# Fitting a Nanobody to the Helices of a FlgN Family Protein

A glutamine stands out on the helical face of this FlgN family protein, offering hydrogen bonds amid valines, an isoleucine and a methionine. That face is the target for a 116-residue nanobody.

Target sequence: MEKNETIKTYLCALIISLEKKEQVLIKLISITKKQKIALEAQPPNLEEFKLEVSNKEVLIKEINELDIQFESLFHKVKAYVPDVATDYALEIKKMQEMVPRVVELGVTLRGLEQQNKMKLELISTTRAKEVVNVKKSSKSVAECYRAIHNLKDNKTWLDQKK

Starting nanobody: QLQLVESGGGLVQAGGSLRLSCTASGSTYDMGWFRQGPGKEREFVAYIAFFGGITYYADSVKGRFTISRDNAKNTLYLQMNSLKSEDTAVYYCAATKKPFSTNLVWGKGTRVTVSS

Predicted complex (target, then binder):
């Protein structure tokens, strides 16, 4: 009846949210790889690195919005989880297959960001004032990402340790 | 506070086997293994979903590694067979506190070294 159509709608929205998050993470990884190439240039191309920061900030905000929407939608389905597991097995299975892929992409992105952070720090110790100005004006992508993700649902593996 | 404690790492010759364990201090949903090799990024190894027990493996370990869990003991296992030098890494247990969450709690890791 009306409850079953509503539950199916929420499950489809959860699947769409995971698909969108996957797409955004793929874009972020691509951009972060471009930044890695810029830092590996001789001399390091700090202007090219800086140009990508704005694009990443937009995508990080999109992930934050998707995570908030996902949590809200999941709360609406949570009360029906036993019935959902039997009545909507295909939707559940699809989400189960998607989650490991999204997690893997997130871990990959974190690793690339850590590599870029380390390279920027090395450049800073060998080429003082110009690198410091780029870091100040650009913000660390990892710090921006963690600041935006102070919400609980992404903290565990993207968060800096306290 | 969910805590994950890995064990079973060590030194093993290529072609050998090891079994890793991860004990959780509380309730978990999805669980998995990740690894970080020397000078490399942390990467996915294997994942087991709570509902249905469906498993997923990275292509590099398919057919050689088996993930399993014992809910009565709150313990996750990774059976690693036919080990190769490229399997040398710190292995991390990970778990979620909610179904379908992409937010992981991490263990401290256990070191596996595969000598040729």
């Amino acid at each position: 009846m009306e409850k079953n159509e509503t539950i199916k709608t929420y499950l489809c929205a959860l699947i769409i949210s995971l698909e969108k998050k996957e797409q955004v993470l793929i874009k972020l990884i691509s951009i972060t790889k471009k930044q890695k190439i810029a830092l590996e240039a001789q001399p390091p191309n700090l202007e090219e690195f800086k140009l990508e920061v704005s694009n990443k900030e937009v995508l990080i905000k999109e992930i934050n919005e998707l995570d908030i929407q996902f949590e809200s939608l999941f709360h609406k389905v949570k009360a029906y989880v036993p019935d959902v597991a039997t009545d909507y097995a295909l939707e559940i299975k699809k989400m189960q297959e998607m989650v490991p892929r999204v997690v893997e992409l997130g871990v990959t992105l974190r690793g690339l960001e850590q590599q870029n952070k380390m390279k920027l720090e090395l450049i800073s110790t060998t080429r003082a004032k110009e690198v410091v100005n780029v870091k100040k004006s650009s913000k660390s992508v990892a710090e921006c990402y963690r600041a935006i993700h102070n919400l609980k649902d992404n903290k565990t593996w993207l968060d800096q340790k306290k | 506070q969910l805590q994950l404690v890995e064990s079973g790492g060590g030194l093993v010759q290529a072609g050998g086997s090891l079994r890793l364990s991860c004990t959780a201090s509380g309730s978990t949903y999805d669980m998995g293994w990740f690894r970080q090799g020397p000078g490399k990024e942390r990467e996915f190894v294997a994942y087991i979903a709570f509902f249905g027990g469906i498993t997923y493996y990275a292509d590099s370990v398919k057919g050689r590694f088996t993930i399993s869990r014992d809910n009565a003991k709150n313990t996750l296992y990774l059976q690693m067979n036919s080990l190769k030098s490229e399997d040398t890494a710190v292995y991390y247990c990970a778990a979620t506190k909610k179904p379908f969450s992409t937010n992981l709690v991490w263990g401290k890791g256990t070191r596996v070294t595969v000598s040729s």

The glutamine is target Q96, with each chain numbered sequentially rather than by an antibody scheme. Every structure and binding effect here is computed, not measured. Each mutant is made from, and compared with, the best design so far, called the parent. Residues belong to the nanobody unless marked as the target's.

## 1. A49G and P99F

A49 rests against target Q96, and P99 against target F74. Were the binder to take on both substitutions, the predicted result would be improved binding.

G49 only grazes target Q96, while F99 spans target F74, V77, K78 and V81. Covering this largely nonpolar patch plausibly helps, although the pair does not reveal each substitution's share. Both are carried forward.

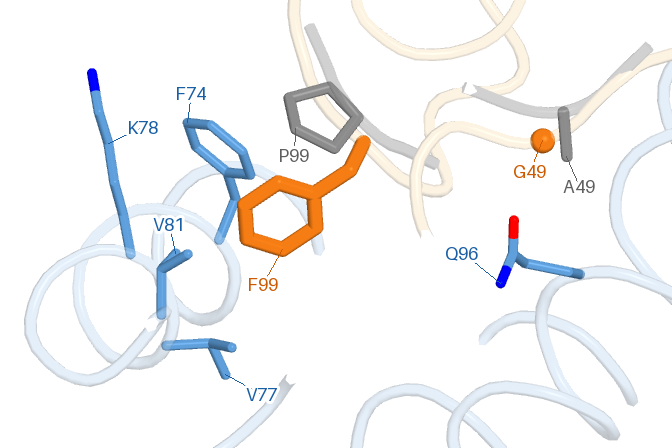
P99F and A49G beside target F74, V77, K78, V81 and Q96, with old side chains gray, new ones orange and target residues blue. These views use one predicted model apiece and draw its polar contacts as dashes; only those that persist from model to model count as bonds in the text.

## 2. F99Y

F99 touches target F74, V77, K78 and V81. Predicted binding with F99Y worsens sharply.

The nanobody shifts, and Y99 meets only target F74 and P82. The added hydroxyl may be costly to bury in a nonpolar patch.

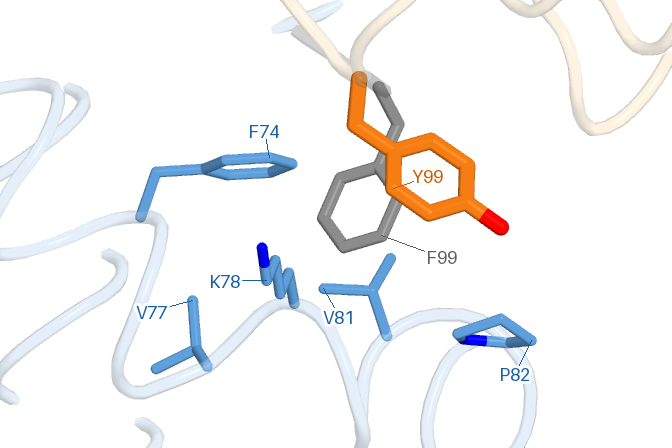
F99Y beside target F74, V77, K78, V81 and P82.

## 3. S101F

The small S101 lies against target F70. Against the parent, S101F likely loses heavily on predicted binding.

The mutant cannot be placed reliably on the target, so no contacts explain the loss. A ring may simply not fit here.

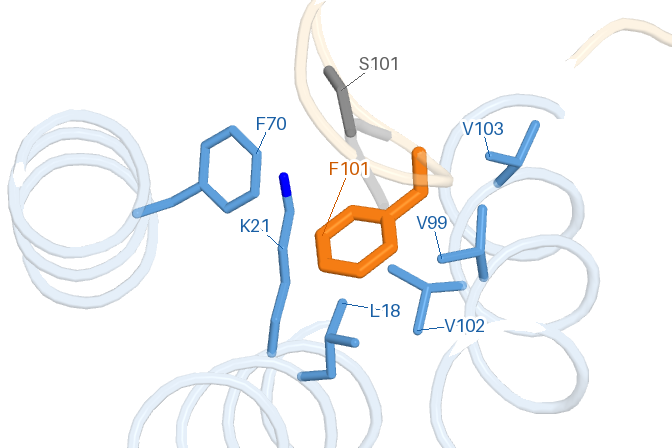
S101F laid onto the parent's pose, near target L18, K21, F70, V99, V102 and V103.

## 4. F99I

The F99 ring reaches from target F74 to V77, K78 and V81. Upon F99I, the complex is expected to form less readily.

Of these partners, I99 keeps only target F74. Hydrophobicity alone seems insufficient without the ring's reach.

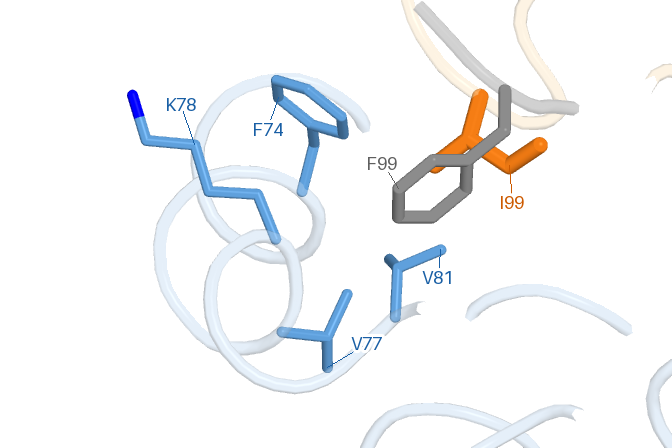
F99I beside target F74, V77, K78 and V81.

## 5. F51Y and T102V

F51 contacts target V81, A85, I92 and Q96, with a backbone hydrogen bond to the last. T102 hydrogen-bonds to target K21 and touches target V102 and V103. Together, the substitutions seem to diminish predicted affinity greatly.

No dependable binding mode emerges. Tyrosine brings a hydroxyl to nonpolar neighbours, and valine removes the one that serves target K21; either could be responsible.

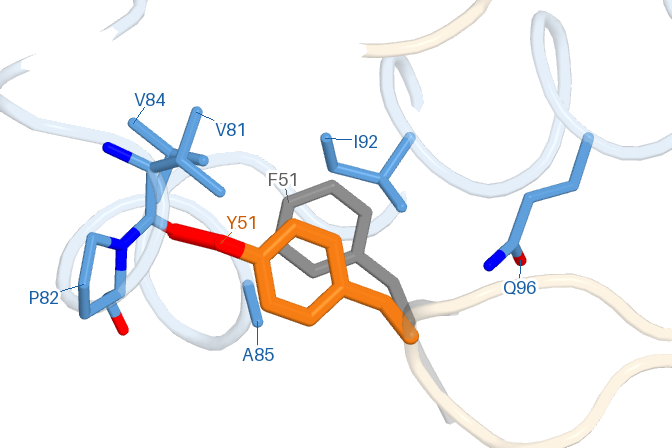
F51Y beside target V81, P82, V84, A85, I92 and Q96.

## 6. L104F

L104 touches target V103. Were the binder to adopt L104F, modelled binding would improve.

F104 keeps that contact and adds target V99. The broader side chain probably shields more of these valines from water. L104F joins the parent.

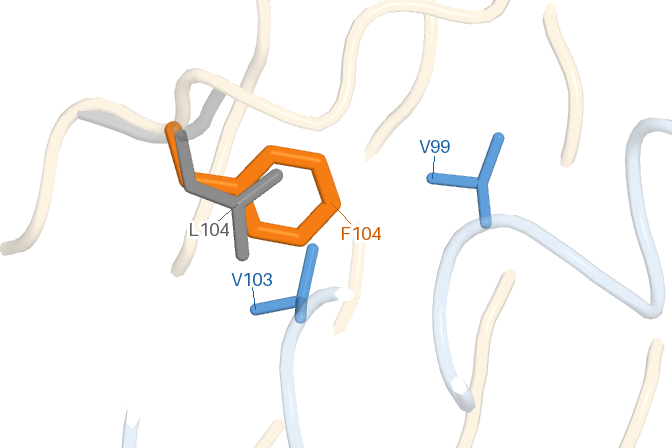
L104F beside target V99 and V103, with the old binder laid onto the new pose.

## 7. K98L

K98 lies along target F70, E71 and F74, forming a salt bridge with the glutamate. Computed binding with K98L worsens greatly.

L98 still touches target E71 and F74, but the bridge is gone and the nanobody moves. Lysine likely suits this spot by offering both a hydrocarbon stem to the rings and a positive tip to the acid.

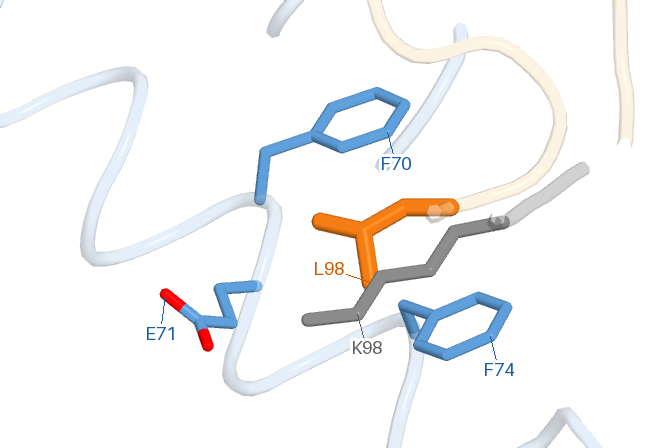
K98L beside target F70, E71 and F74.

## 8. G49H and F100V

G49 skims target Q96, while F100 nestles against target I92, M95 and Q96. Against the parent, this pair is predicted to lose by a wide margin.

The mutant's placement is too uncertain to yield contacts. Histidine may crowd the glutamine, or valine may leave a hydrophobic gap; the effects cannot be separated.

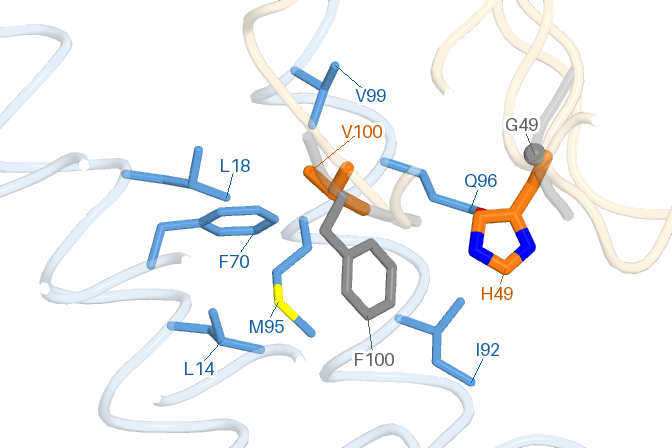
F100V and G49H laid onto the parent's pose, near target L14, L18, F70, I92, M95, Q96 and V99.

## 9. I54R

I54 makes only glancing contact with target I92 and Q96. Upon I54R, the modelled complex forms more readily.

R54 merely brushes target A89, I92 and Q96, which does not explain the gain. The pose adjusts, and Y56 gains a hydrogen bond to target Q96 as F50 loses a backbone one. A charged residue may be better suited to this loosely packed position. I54R is retained.

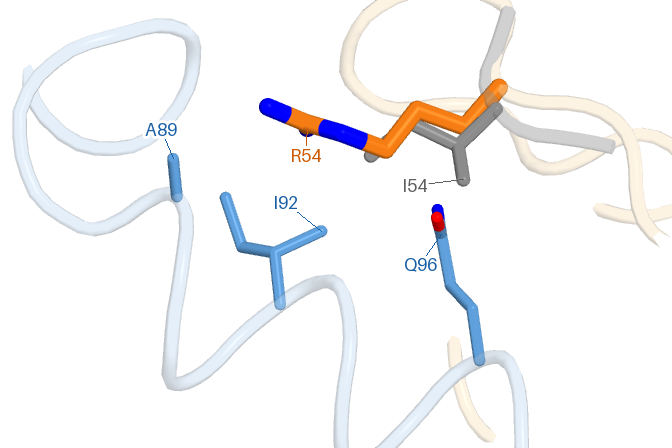
I54R beside target A89, I92 and Q96.

## 10. F99Y in the current parent

With F104 and R54 present, F99 still covers target F74, V77, K78 and V81. F99Y seems to diminish computed affinity severely.

Y99 retains only target F74 and V81. A large loss in two backgrounds strengthens the inference that the hydroxyl is unwelcome.

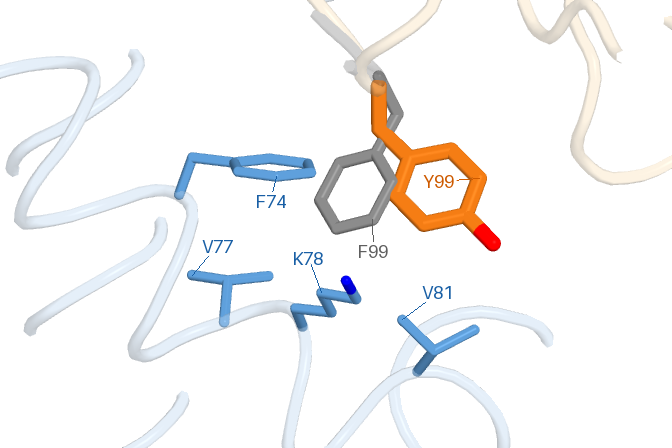
F99Y beside target F74, V77, K78 and V81.

## 11. Y56D

Y56 hydrogen-bonds to target Q96 and leans on target Q96 and E97. Were the binder to take on Y56D, a large loss of binding would be expected.

The mutant finds no reliable orientation, leaving the cause uncertain. Aspartate lacks the ring's surface and might repel target E97.

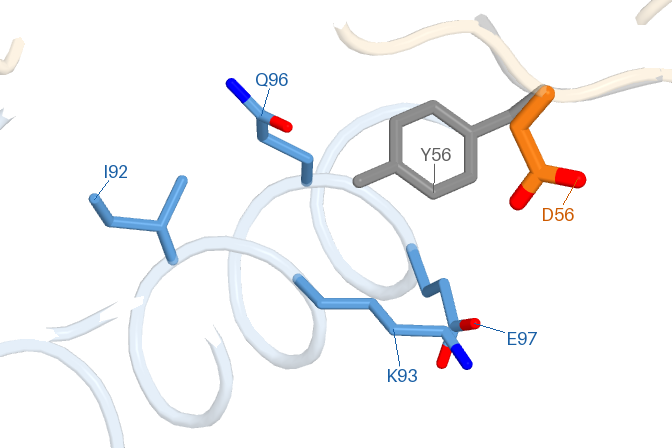
Y56D laid onto the parent's pose, near target I92, K93, Q96 and E97.

## 12. R54F and F104Q

R54 lightly contacts target A89, I92 and Q96, and F104 covers target V99 and V103. Predicted binding with both substitutions worsens sharply.

In a shifted pose, F54 settles against target Q96 and E97, while Q104 keeps only target V103. A polar amide probably suits the valines poorly, but losing the arginine may also matter.

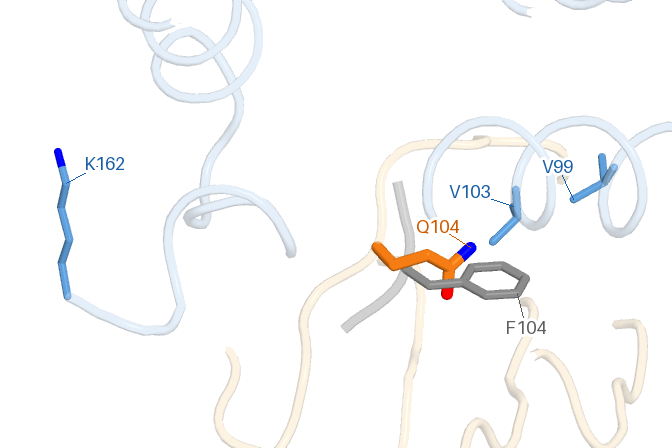
F104Q beside target V99, V103 and K162.

## 13. G49A

G49 scarcely reaches target Q96. Against the parent, restoring the original alanine likely loses on modelled binding.

A49 presses on target Q96, and F100 loses contact with that residue. This reversion isolates a benefit of glycine, which probably leaves room for its neighbours to close around the glutamine.

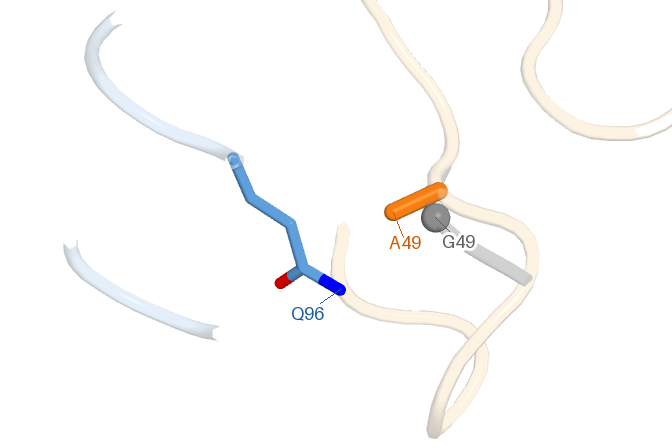
G49A beside target Q96.

## 14. G49L

Leucine now replaces the same glycine next to target Q96. Upon G49L, the complex is predicted to form far less readily.

L49 contacts target Q96 and V99, but the nanobody moves, separating R42 from target V107 and F44 from target P100. The penalty grows from alanine to leucine, which suggests crowding.

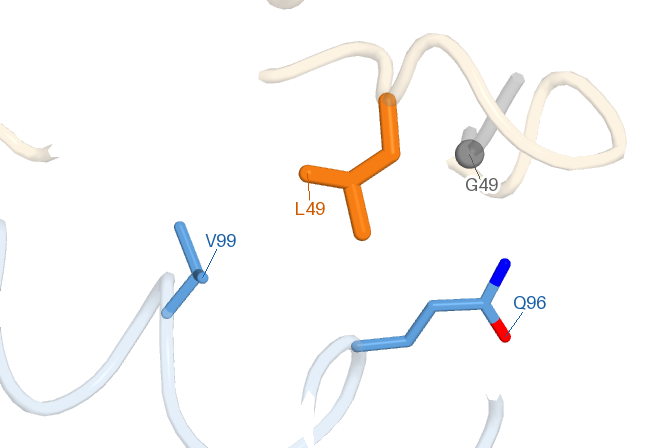
G49L beside target Q96 and V99.

## 15. F51Y

F51 sits among target V81, V84, A85 and I92 and makes a backbone hydrogen bond to target Q96. On its own, F51Y seems to diminish predicted affinity.

Y51 keeps the bond but loses target V84 and I92, perhaps because its hydroxyl resists burial. The loss is smaller than in mutant 5, hinting that T102V contributes there, although the parents differ.

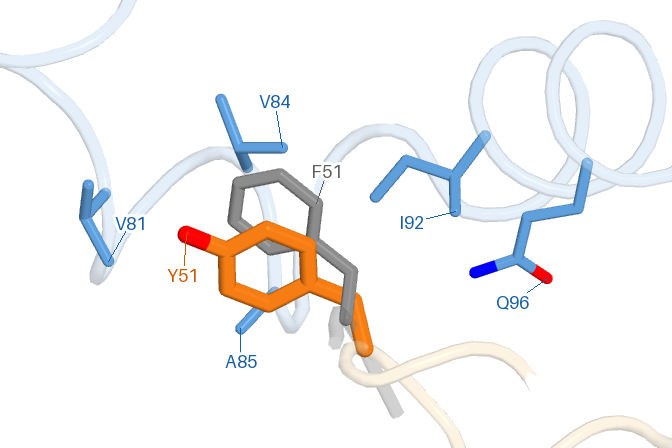
F51Y beside target V81, V84, A85, I92 and Q96.

## 16. Y47W

Y47 lies across target Q96, V99 and P100. Were the binder to acquire Y47W, computed binding would fall steeply.

W47 keeps only target V99 and P100. Meanwhile Y56 loses its hydrogen bond to target Q96, and F104 loses target V99. The larger indole may disturb the surrounding fit.

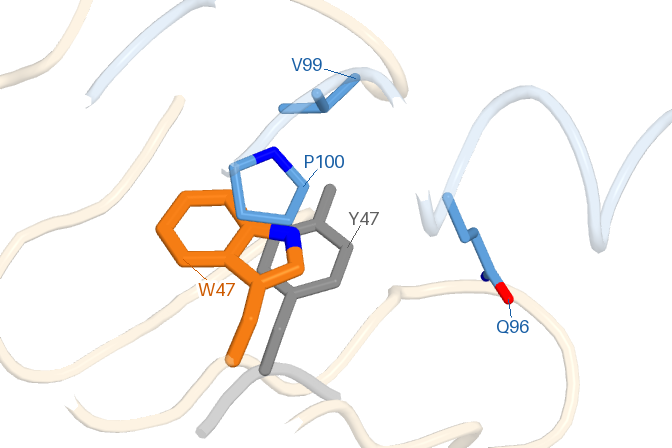
Y47W beside target Q96, V99 and P100.

## 17. K98P

K98 pairs with target E71 and touches target F70 and F74. Predicted binding with K98P worsens drastically.

No trustworthy arrangement is found. Like leucine, proline cannot form the salt bridge, and its constrained backbone may also distort the loop.

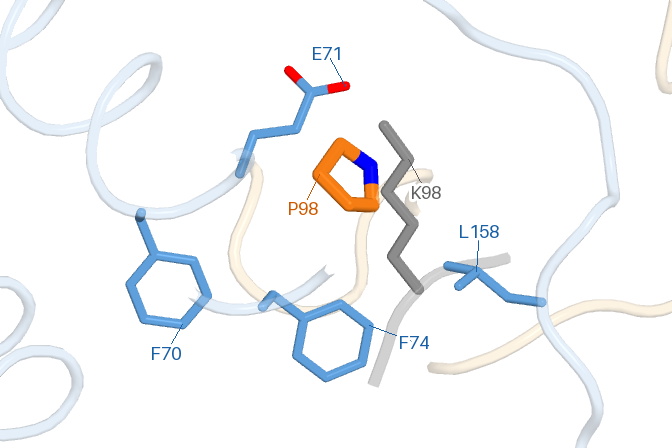
K98P beside target F70, E71, F74 and L158.

## What this target wants

The best design is mutant 9, which carries A49G, I54R, P99F and L104F. It is predicted to bind far better than the starting nanobody, and its interface is modelled with confidence.

Final nanobody: QLQLVESGGGLVQAGGSLRLSCTASGSTYDMGWFRQGPGKEREFVAYIGFFGGRTYYADSVKGRFTISRDNAKNTLYLQMNSLKSEDTAVYYCAATKKFFSTNFVWGKGTRVTVSS

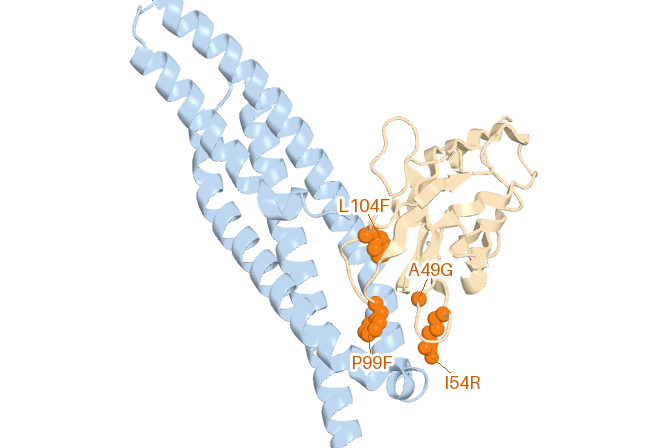
The whole final complex, with the target pale blue, the binder pale orange and side chains that differ from the start shown as orange spheres.

The predictions favor phenylalanine over the nonpolar patches: F99 on target F74, V77 and V81, F51 on target V81, V84, A85 and I92, and F104 on target V99 and V103. Around target Q96, they favor tyrosines at 47 and 56, glycine at 49 and arginine at the loosely held 54. Lysine is preferred at 98, opposite target E71. F100, against target I92 and M95, and T102, bonded to target K21, also look worth keeping, though neither is changed alone.

The predictions disfavor hydroxyls on the rings at 51 and 99, a shorter side chain at 99, extra bulk at 47, 49 or 101, aspartate at 56, and uncharged leucine or proline at 98. Added hydrophobic surface appears to help only where the target has both a matching patch and room to receive it.